# Nanobody design against an Aspergillus ABM domain-containing protein

Target, an ABM domain-containing protein from Aspergillus: MSSDAIYNIVKLVPKPGKYDEVVEAFAALAKHIETHEPKTQIYFAIRPEGTDELIIVEKYTDAANLKEHALTQEFKNFSRRLAPCLAQPPEMKRSKFLTGFDGRSKI

Starting nanobody, numbered sequentially along the chain: QVQLVESGGGLVQAGGSLRLSCAASGFTSNFNTMGWYRQAPGKQRELVAAIARNGNTKYGDSVKGRFTISRGNAKNTVYLQMNSLSVEDTAVYYCARSYFIFSDYFDDDFIDYWGQGTQVTVSS

Co-folded model of the target and the binder:
């Protein structure tokens, strides 16, 4: 377990009628990352039950990986597409691993 | 049709004040950090001031206490109040807008739109 790993938790609140567009925009970015950014370990969105919100969970190898990701044209395009769809600014908590596990050993 | 338009530059005597304005138009969101950068002849472009959507600010070391950045009512105009000007403040001043909406990061690598610049000249 690298002590340099960076976790981000991001809350997005879409405008009424924009939920599916936000999900689609995220899905396209996540597919790109899965294919082309192998240092990014975790990148998924979940929906808190009873809400029209998204929670994004991200894990980067280190701060340099995070910055490289943020500078990609694909992330820039995502940010521009996302901004008009949101009812409020994203809330982001950059975090370090505290305890538990985030993957299982393959058997 | 997106643009950043600076105004308020000009000639001023040392010790004087100027107020720069930057109008942002054609953008579909106001969540972005905006700011002012400057470039003097023979020097690299440097951060002067930045302001995030939530009002948090950052200043370059050489202007702290003398310059104040603020944002207008609809958050699509930013202002730079420059007090106690000296000849070292002579530069072209550029309005800038970041594409980054997820935090109050003030990293100039995230700037995606620049204004054309306005000249500030401080005479002794």
């Amino acid at each position: 377990m690298s002590s340099d790993a960076i976790y981000n938790i991001v809350k997005l609140v879409p405008k009424p009628g924009k939920y599916d567009e936000v999900v689609e925009a995220f899905a396209a970015l996540a597919k790109h990352i899965e294919t082309h950014e192998p240092k990014t370990q975790i990148y998924f969105a979940i929906r808190p039950e009873g809400t029209d919100e998204l929670i994004i969970v991200e894990k980067y190898t280190d701060a340099a990986n995070l910055k490289e990701h943020a500078l990609t044209q694909e992330f820039k395009n995502f940010s521009r597409r996302l901004a008009p769809c949101l009812a409020q600014p994203p809330e982001m908590k950059r975090s370090k691993f505290l305890t538990g596990f985030d993957g299982r050993s393959k058997i | 049709q997106v643009q950043l338009v600076e105004s308020g530059g000009g000639l001023v005597q040392a010790g004087g004040s100027l107020r720069l304005s930057c109008a942002a138009s054609g953008f579909t969101s106001n969540f972005n950090t905006m700011g002012w950068y400057r470039q003097a002849p023979g020097k690299q472009r440097e951060l002067v001031a930045a302001i995030a959507r939530n009002g948090n600010t950052k200043y370059g070391d050489s202007v702290k206490g003398r310059f104040t950045i603020s944002r207008g009512n609809a958050k699509n105009t930013v202002y730079l109040q420059m007090n106690s000007l000296s000849v070292e403040d002579t530069a072209v001043y550029y309005c800038a807008r970041s594409y980054f909406i997820f935090s109050d990061y003030f990293d100039d690598d995230f700037i995606d739109y620049w204004g054309q610049g306005t000249q500030v000249t401080v005479s002794s």

All structures and binding effects here come from computation rather than measurement.

## Round 1

What does F100N, in the binder's CDR3 loop, do?

The modelled interaction gets stronger, and this design becomes the baseline. Asparagine rests against target F75 as phenylalanine did, while binder T28 reaches target P84, and binder R53 meets target P89 and hydrogen-bonds to the P90 backbone. The smaller side chain may let neighboring loops settle closer.

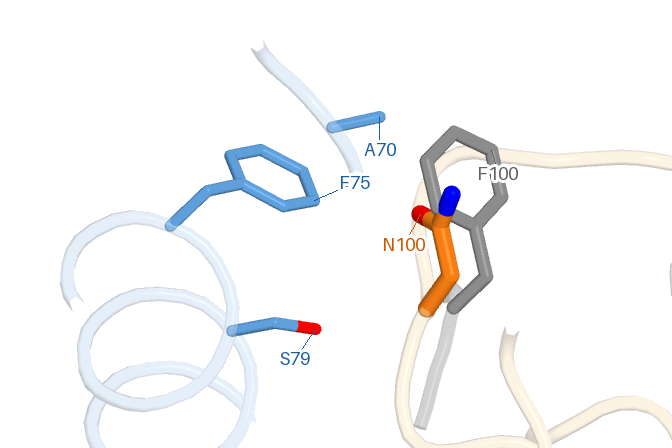
F100N near target A70, F75 and S79, with the old side chain gray, the new one orange and target residues blue. The close-ups each come from a single predicted structure, whose polar contacts are dashed; a bond that most other predictions lack is treated as absent in the text.

## Round 2

How does the neighboring replacement Y99Q fare?

It gives a far poorer predicted binder. Tyrosine lies against target helix residues F75 and K76 and hydrogen-bonds to the A70 backbone. Glutamine trades these for contact with target R80, keeping the backbone hydrogen bond to S79. The ring probably anchors this stretch of CDR3.

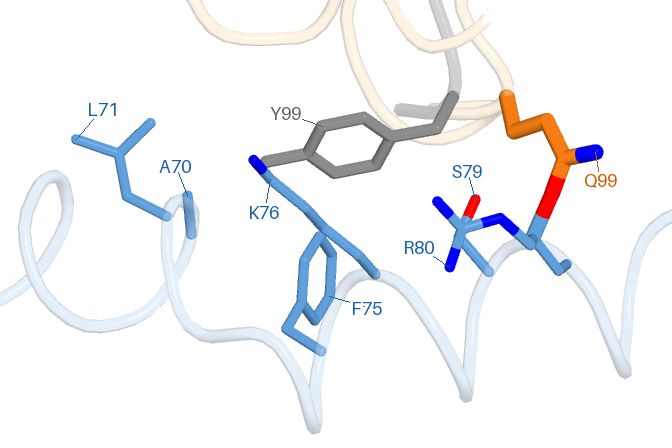
Y99Q with target A70, F75, K76 and R80.

## Round 3

What happens when F102W enlarges a CDR3 ring?

The modelled interaction weakens. Tryptophan stays against target F75, F78 and P90, exchanges V10 for L12 and L82, and hydrogen-bonds to S79. However, binder Y99 and I101 lose their backbone bonds to that serine, suggesting that the larger ring displaces the loop.

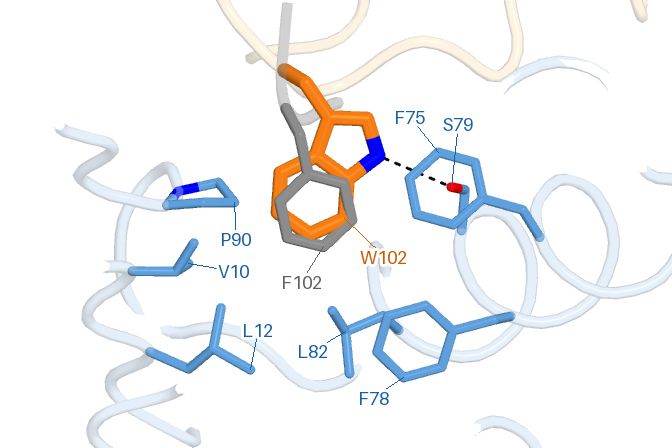
F102W with target V10, L12, F75 and S79.

## Round 4

What is the effect of Y99M?

Predicted binding is much weaker. Methionine leans on target R80, giving up tyrosine's contacts with A70, F75, K76 and S79. Hydrophobic character alone apparently cannot replace a flat ring tipped with a hydroxyl.

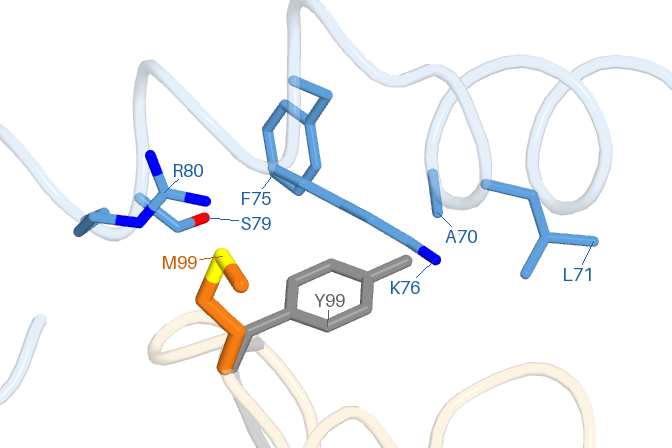
Y99M with target A70, F75, K76 and R80.

## Round 5

How does I101W, also in CDR3, compare with the baseline?

It is a much poorer predicted binder. Tryptophan still touches target L82 and P90 but loses isoleucine's A83 contact and backbone bond to S79. Binder F102 also leaves target V10 and F78, so the added bulk may unseat its neighbor.

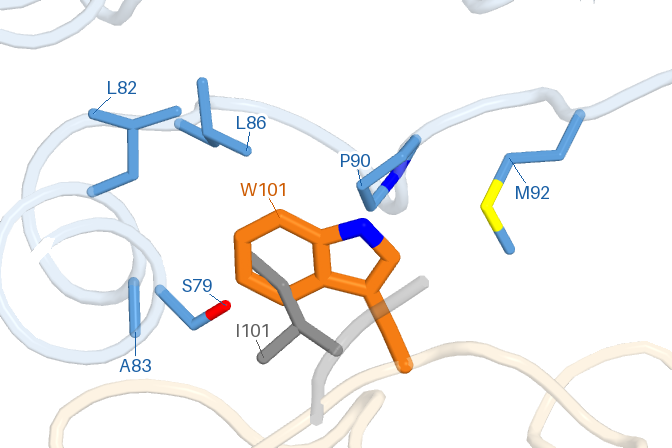
I101W with target S79, L82, A83 and P90.

## Round 6

And I101Y?

The modelled interaction is far weaker. No reliable bound arrangement emerges, so contacts cannot explain the result. Tyrosine may fit poorly where isoleucine nestles against target L82, A83 and P90.

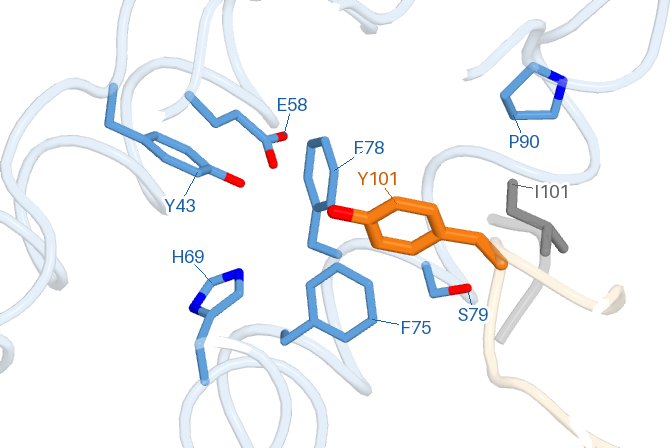
I101Y laid onto the earlier design's pose, with target F75, F78, S79 and P90.

## Round 7

What follows when D112T removes a charge late in CDR3?

Predicted binding weakens. Aspartate forms a salt bridge with target R80, whereas neutral threonine only grazes it. Losing the charge pair is the likely cost.

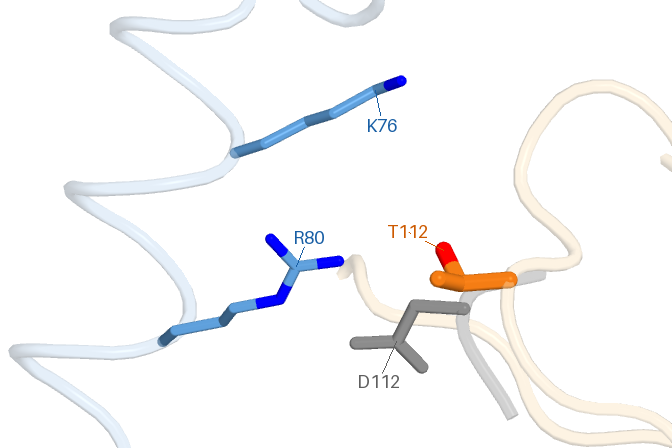
D112T with target K76 and R80.

## Round 8

What does F102G do?

It makes a far poorer predicted binder, with no dependable placement on the target. Glycine has no side chain, so it presumably leaves empty the largely hydrophobic pocket that phenylalanine fills among target V10, F75, F78, S79 and P90.

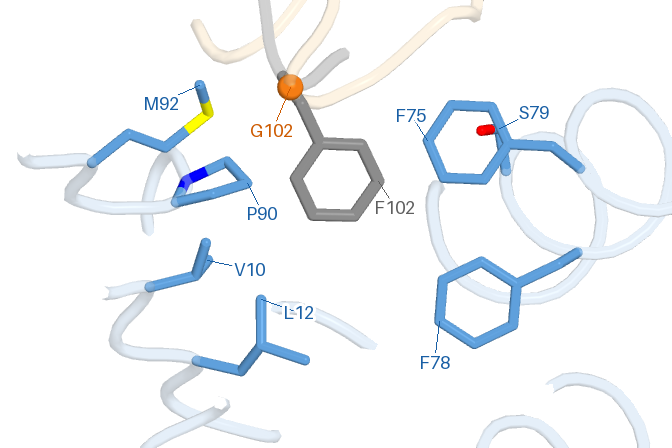
F102G with target V10, F75, F78 and P90.

## Round 9

How does the acidic replacement Y99D fare?

The modelled interaction gets weaker. Aspartate gains a salt bridge to target R80, but binder D112 loses its own, and tyrosine's contacts with target A70, F75 and K76 disappear. The design seems to sacrifice the ring merely to relocate a charge pair.

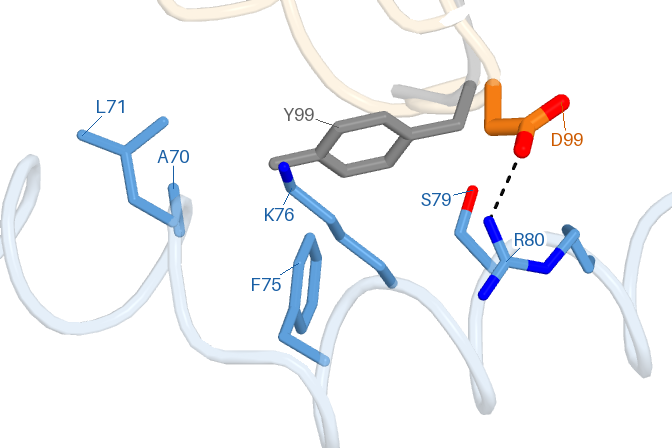
Y99D with target A70, F75, K76 and R80.

## Round 10

What happens with N32Y in CDR1?

This is a better predicted binder and the new baseline. Asparagine has no lasting target contact, whereas tyrosine reaches target A83. Binder F31 and Y105 pick up target L86 and R94, respectively, although binder T28, S29 and R53 lose contacts. The ring's longer reach probably helps cover the end of the target helix.

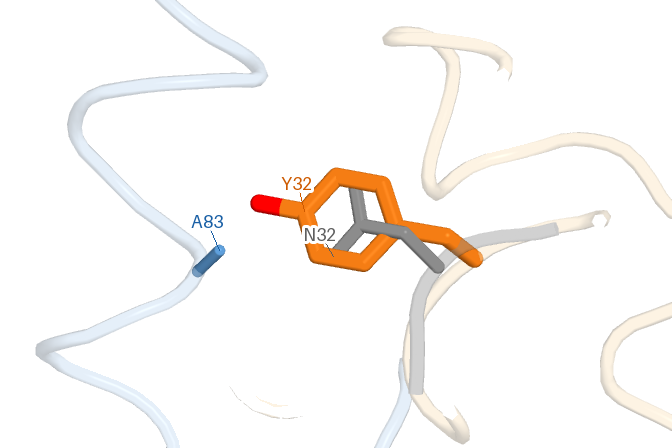
N32Y with target A83.

## Round 11

What is the effect of I101T?

Predicted binding falls sharply, and the binder's position becomes uncertain. Threonine is branched like isoleucine but smaller and polar, likely a poor match for nonpolar target L82, A83 and P90.

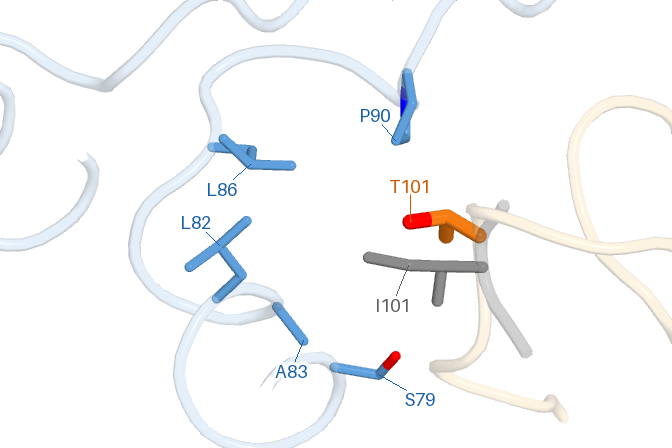
I101T with target S79, L82, A83 and P90.

## Round 12

How does F110M in CDR3 compare?

The modelled interaction is essentially unchanged, and the baseline keeps phenylalanine. Methionine covers the same target residues, A70 and L71, suggesting that this patch does not require a ring.

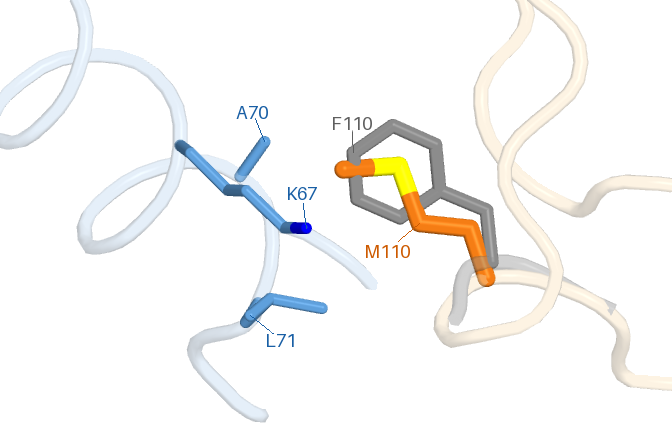
F110M with target K67, A70 and L71.

## Round 13

What about the same exchange at another position, F102M?

Here the modelled interaction gets much weaker. Methionine retains target L12, F75, F78, L82 and P90 but loses V10 and S79. A flexible chain probably fills this pocket less well than a rigid phenyl ring.

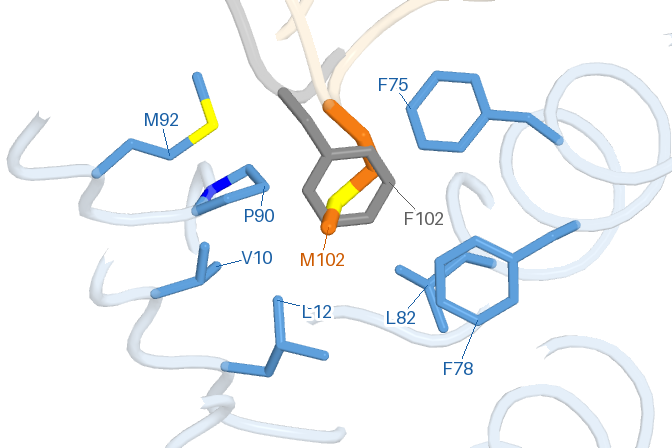
F102M with target V10, F75, F78 and P90.

## Round 14

What comes of T33P/R53S/F110E, spanning CDR1, CDR2 and CDR3?

Predicted binding strengthens, and all three replacements enter the baseline. Binder position 33 has no stable target contact before or after. Serine loses arginine's hydrogen bond to the target P90 backbone, and glutamate only skims target A70 and L71, where phenylalanine rested. Binder D104 gains target M92. These contacts do not readily explain the improvement, and no single replacement can be credited.

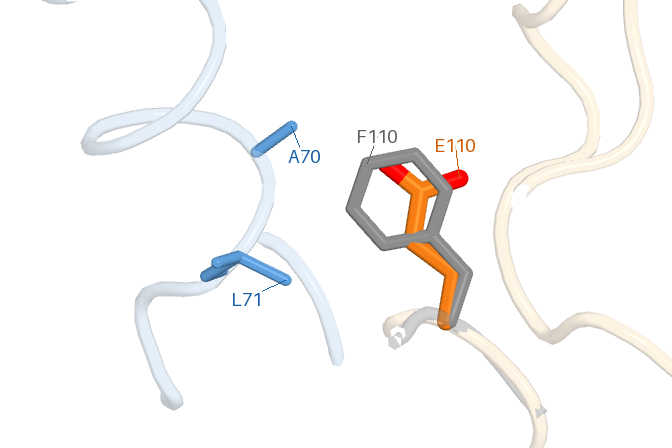
F110E with target A70 and L71.

## Round 15

How does F102N fare?

The result is a far poorer predicted binder without a trustworthy bound structure. A small polar amide is presumably ill suited to the pocket where phenylalanine meets target V10, F75, F78 and L82.

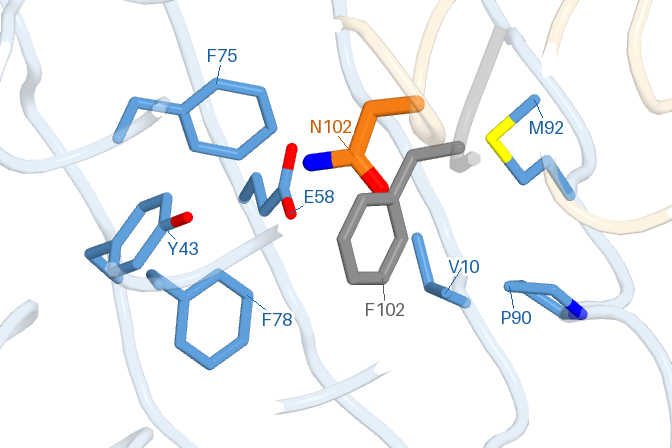
F102N with target V10, F75, F78 and P90.

## Round 16

What does the combination Y32N/N100L/Y105S do?

It weakens the modelled interaction. Binder N32 only brushes target A83, L100 leaves target F75 and scarcely reaches S79, and S105 loses a faint contact with target R94. Binder Y99 also lets go of target A70 and F75. Undoing round 10 may contribute, but the effects cannot be separated.

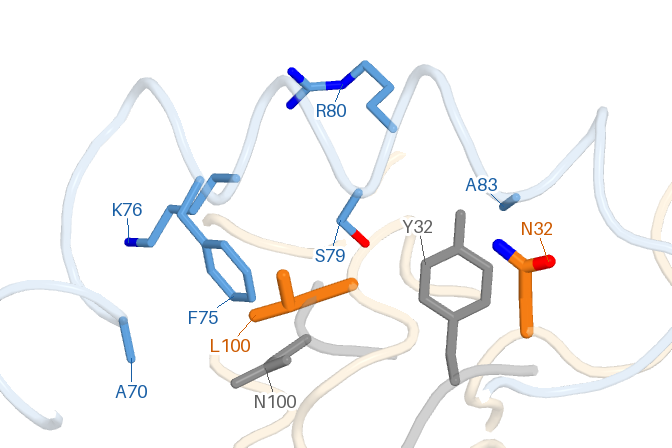
N100L and Y32N with target F75, S79 and A83.

## Round 17

What happens with Y32R?

Predicted binding is weaker than the baseline's. Arginine hydrogen-bonds to the target R80 backbone instead of lying against A83, and binder D104 loses target M92. A ring may suit this spot better than a positive charge near another arginine.

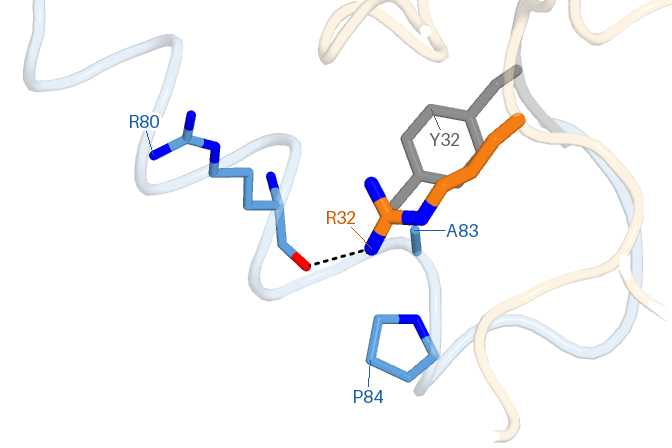
Y32R with target R80, A83 and P84.

## What the target wants

The best design comes from round 14 and carries N32Y/T33P/R53S/F100N/F110E. It is a far better predicted binder than the start, with a confidently modelled interface.

Final nanobody: QVQLVESGGGLVQAGGSLRLSCAASGFTSNFYPMGWYRQAPGKQRELVAAIASNGNTKYGDSVKGRFTISRGNAKNTVYLQMNSLSVEDTAVYYCARSYNIFSDYFDDDEIDYWGQGTQVTVSS

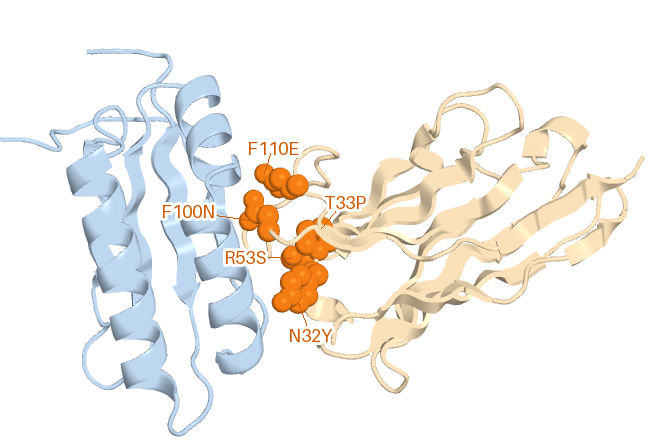
The final complex, with the target pale blue, the binder pale orange and side chains that differ from the start as orange spheres.

The predictions favor a CDR3 core of Y99, I101 and F102. Tyrosine spans target A70, F75 and K76, isoleucine fits against target L82, A83 and P90, and phenylalanine fills the pocket around target V10, F75 and F78. The backbone of this core hydrogen-bonds to target S79.

Around the core, they favor asparagine over phenylalanine at binder position 100, tyrosine at 32 against target A83, and aspartate at 112 opposite target R80. Binder F31 against target L86, Q88 and P89, and binder D107 and D109 paired with target K67, also feature but go untested. Binder position 110 appears tolerant, while P33, S53 and E110 are supported only as a set.

The changes to avoid, by these predictions, are neutralizing binder D112, placing arginine at 32, and disturbing positions 99, 101 or 102, where every replacement tried, whether larger, smaller, more flexible or more polar, weakens the modelled interaction.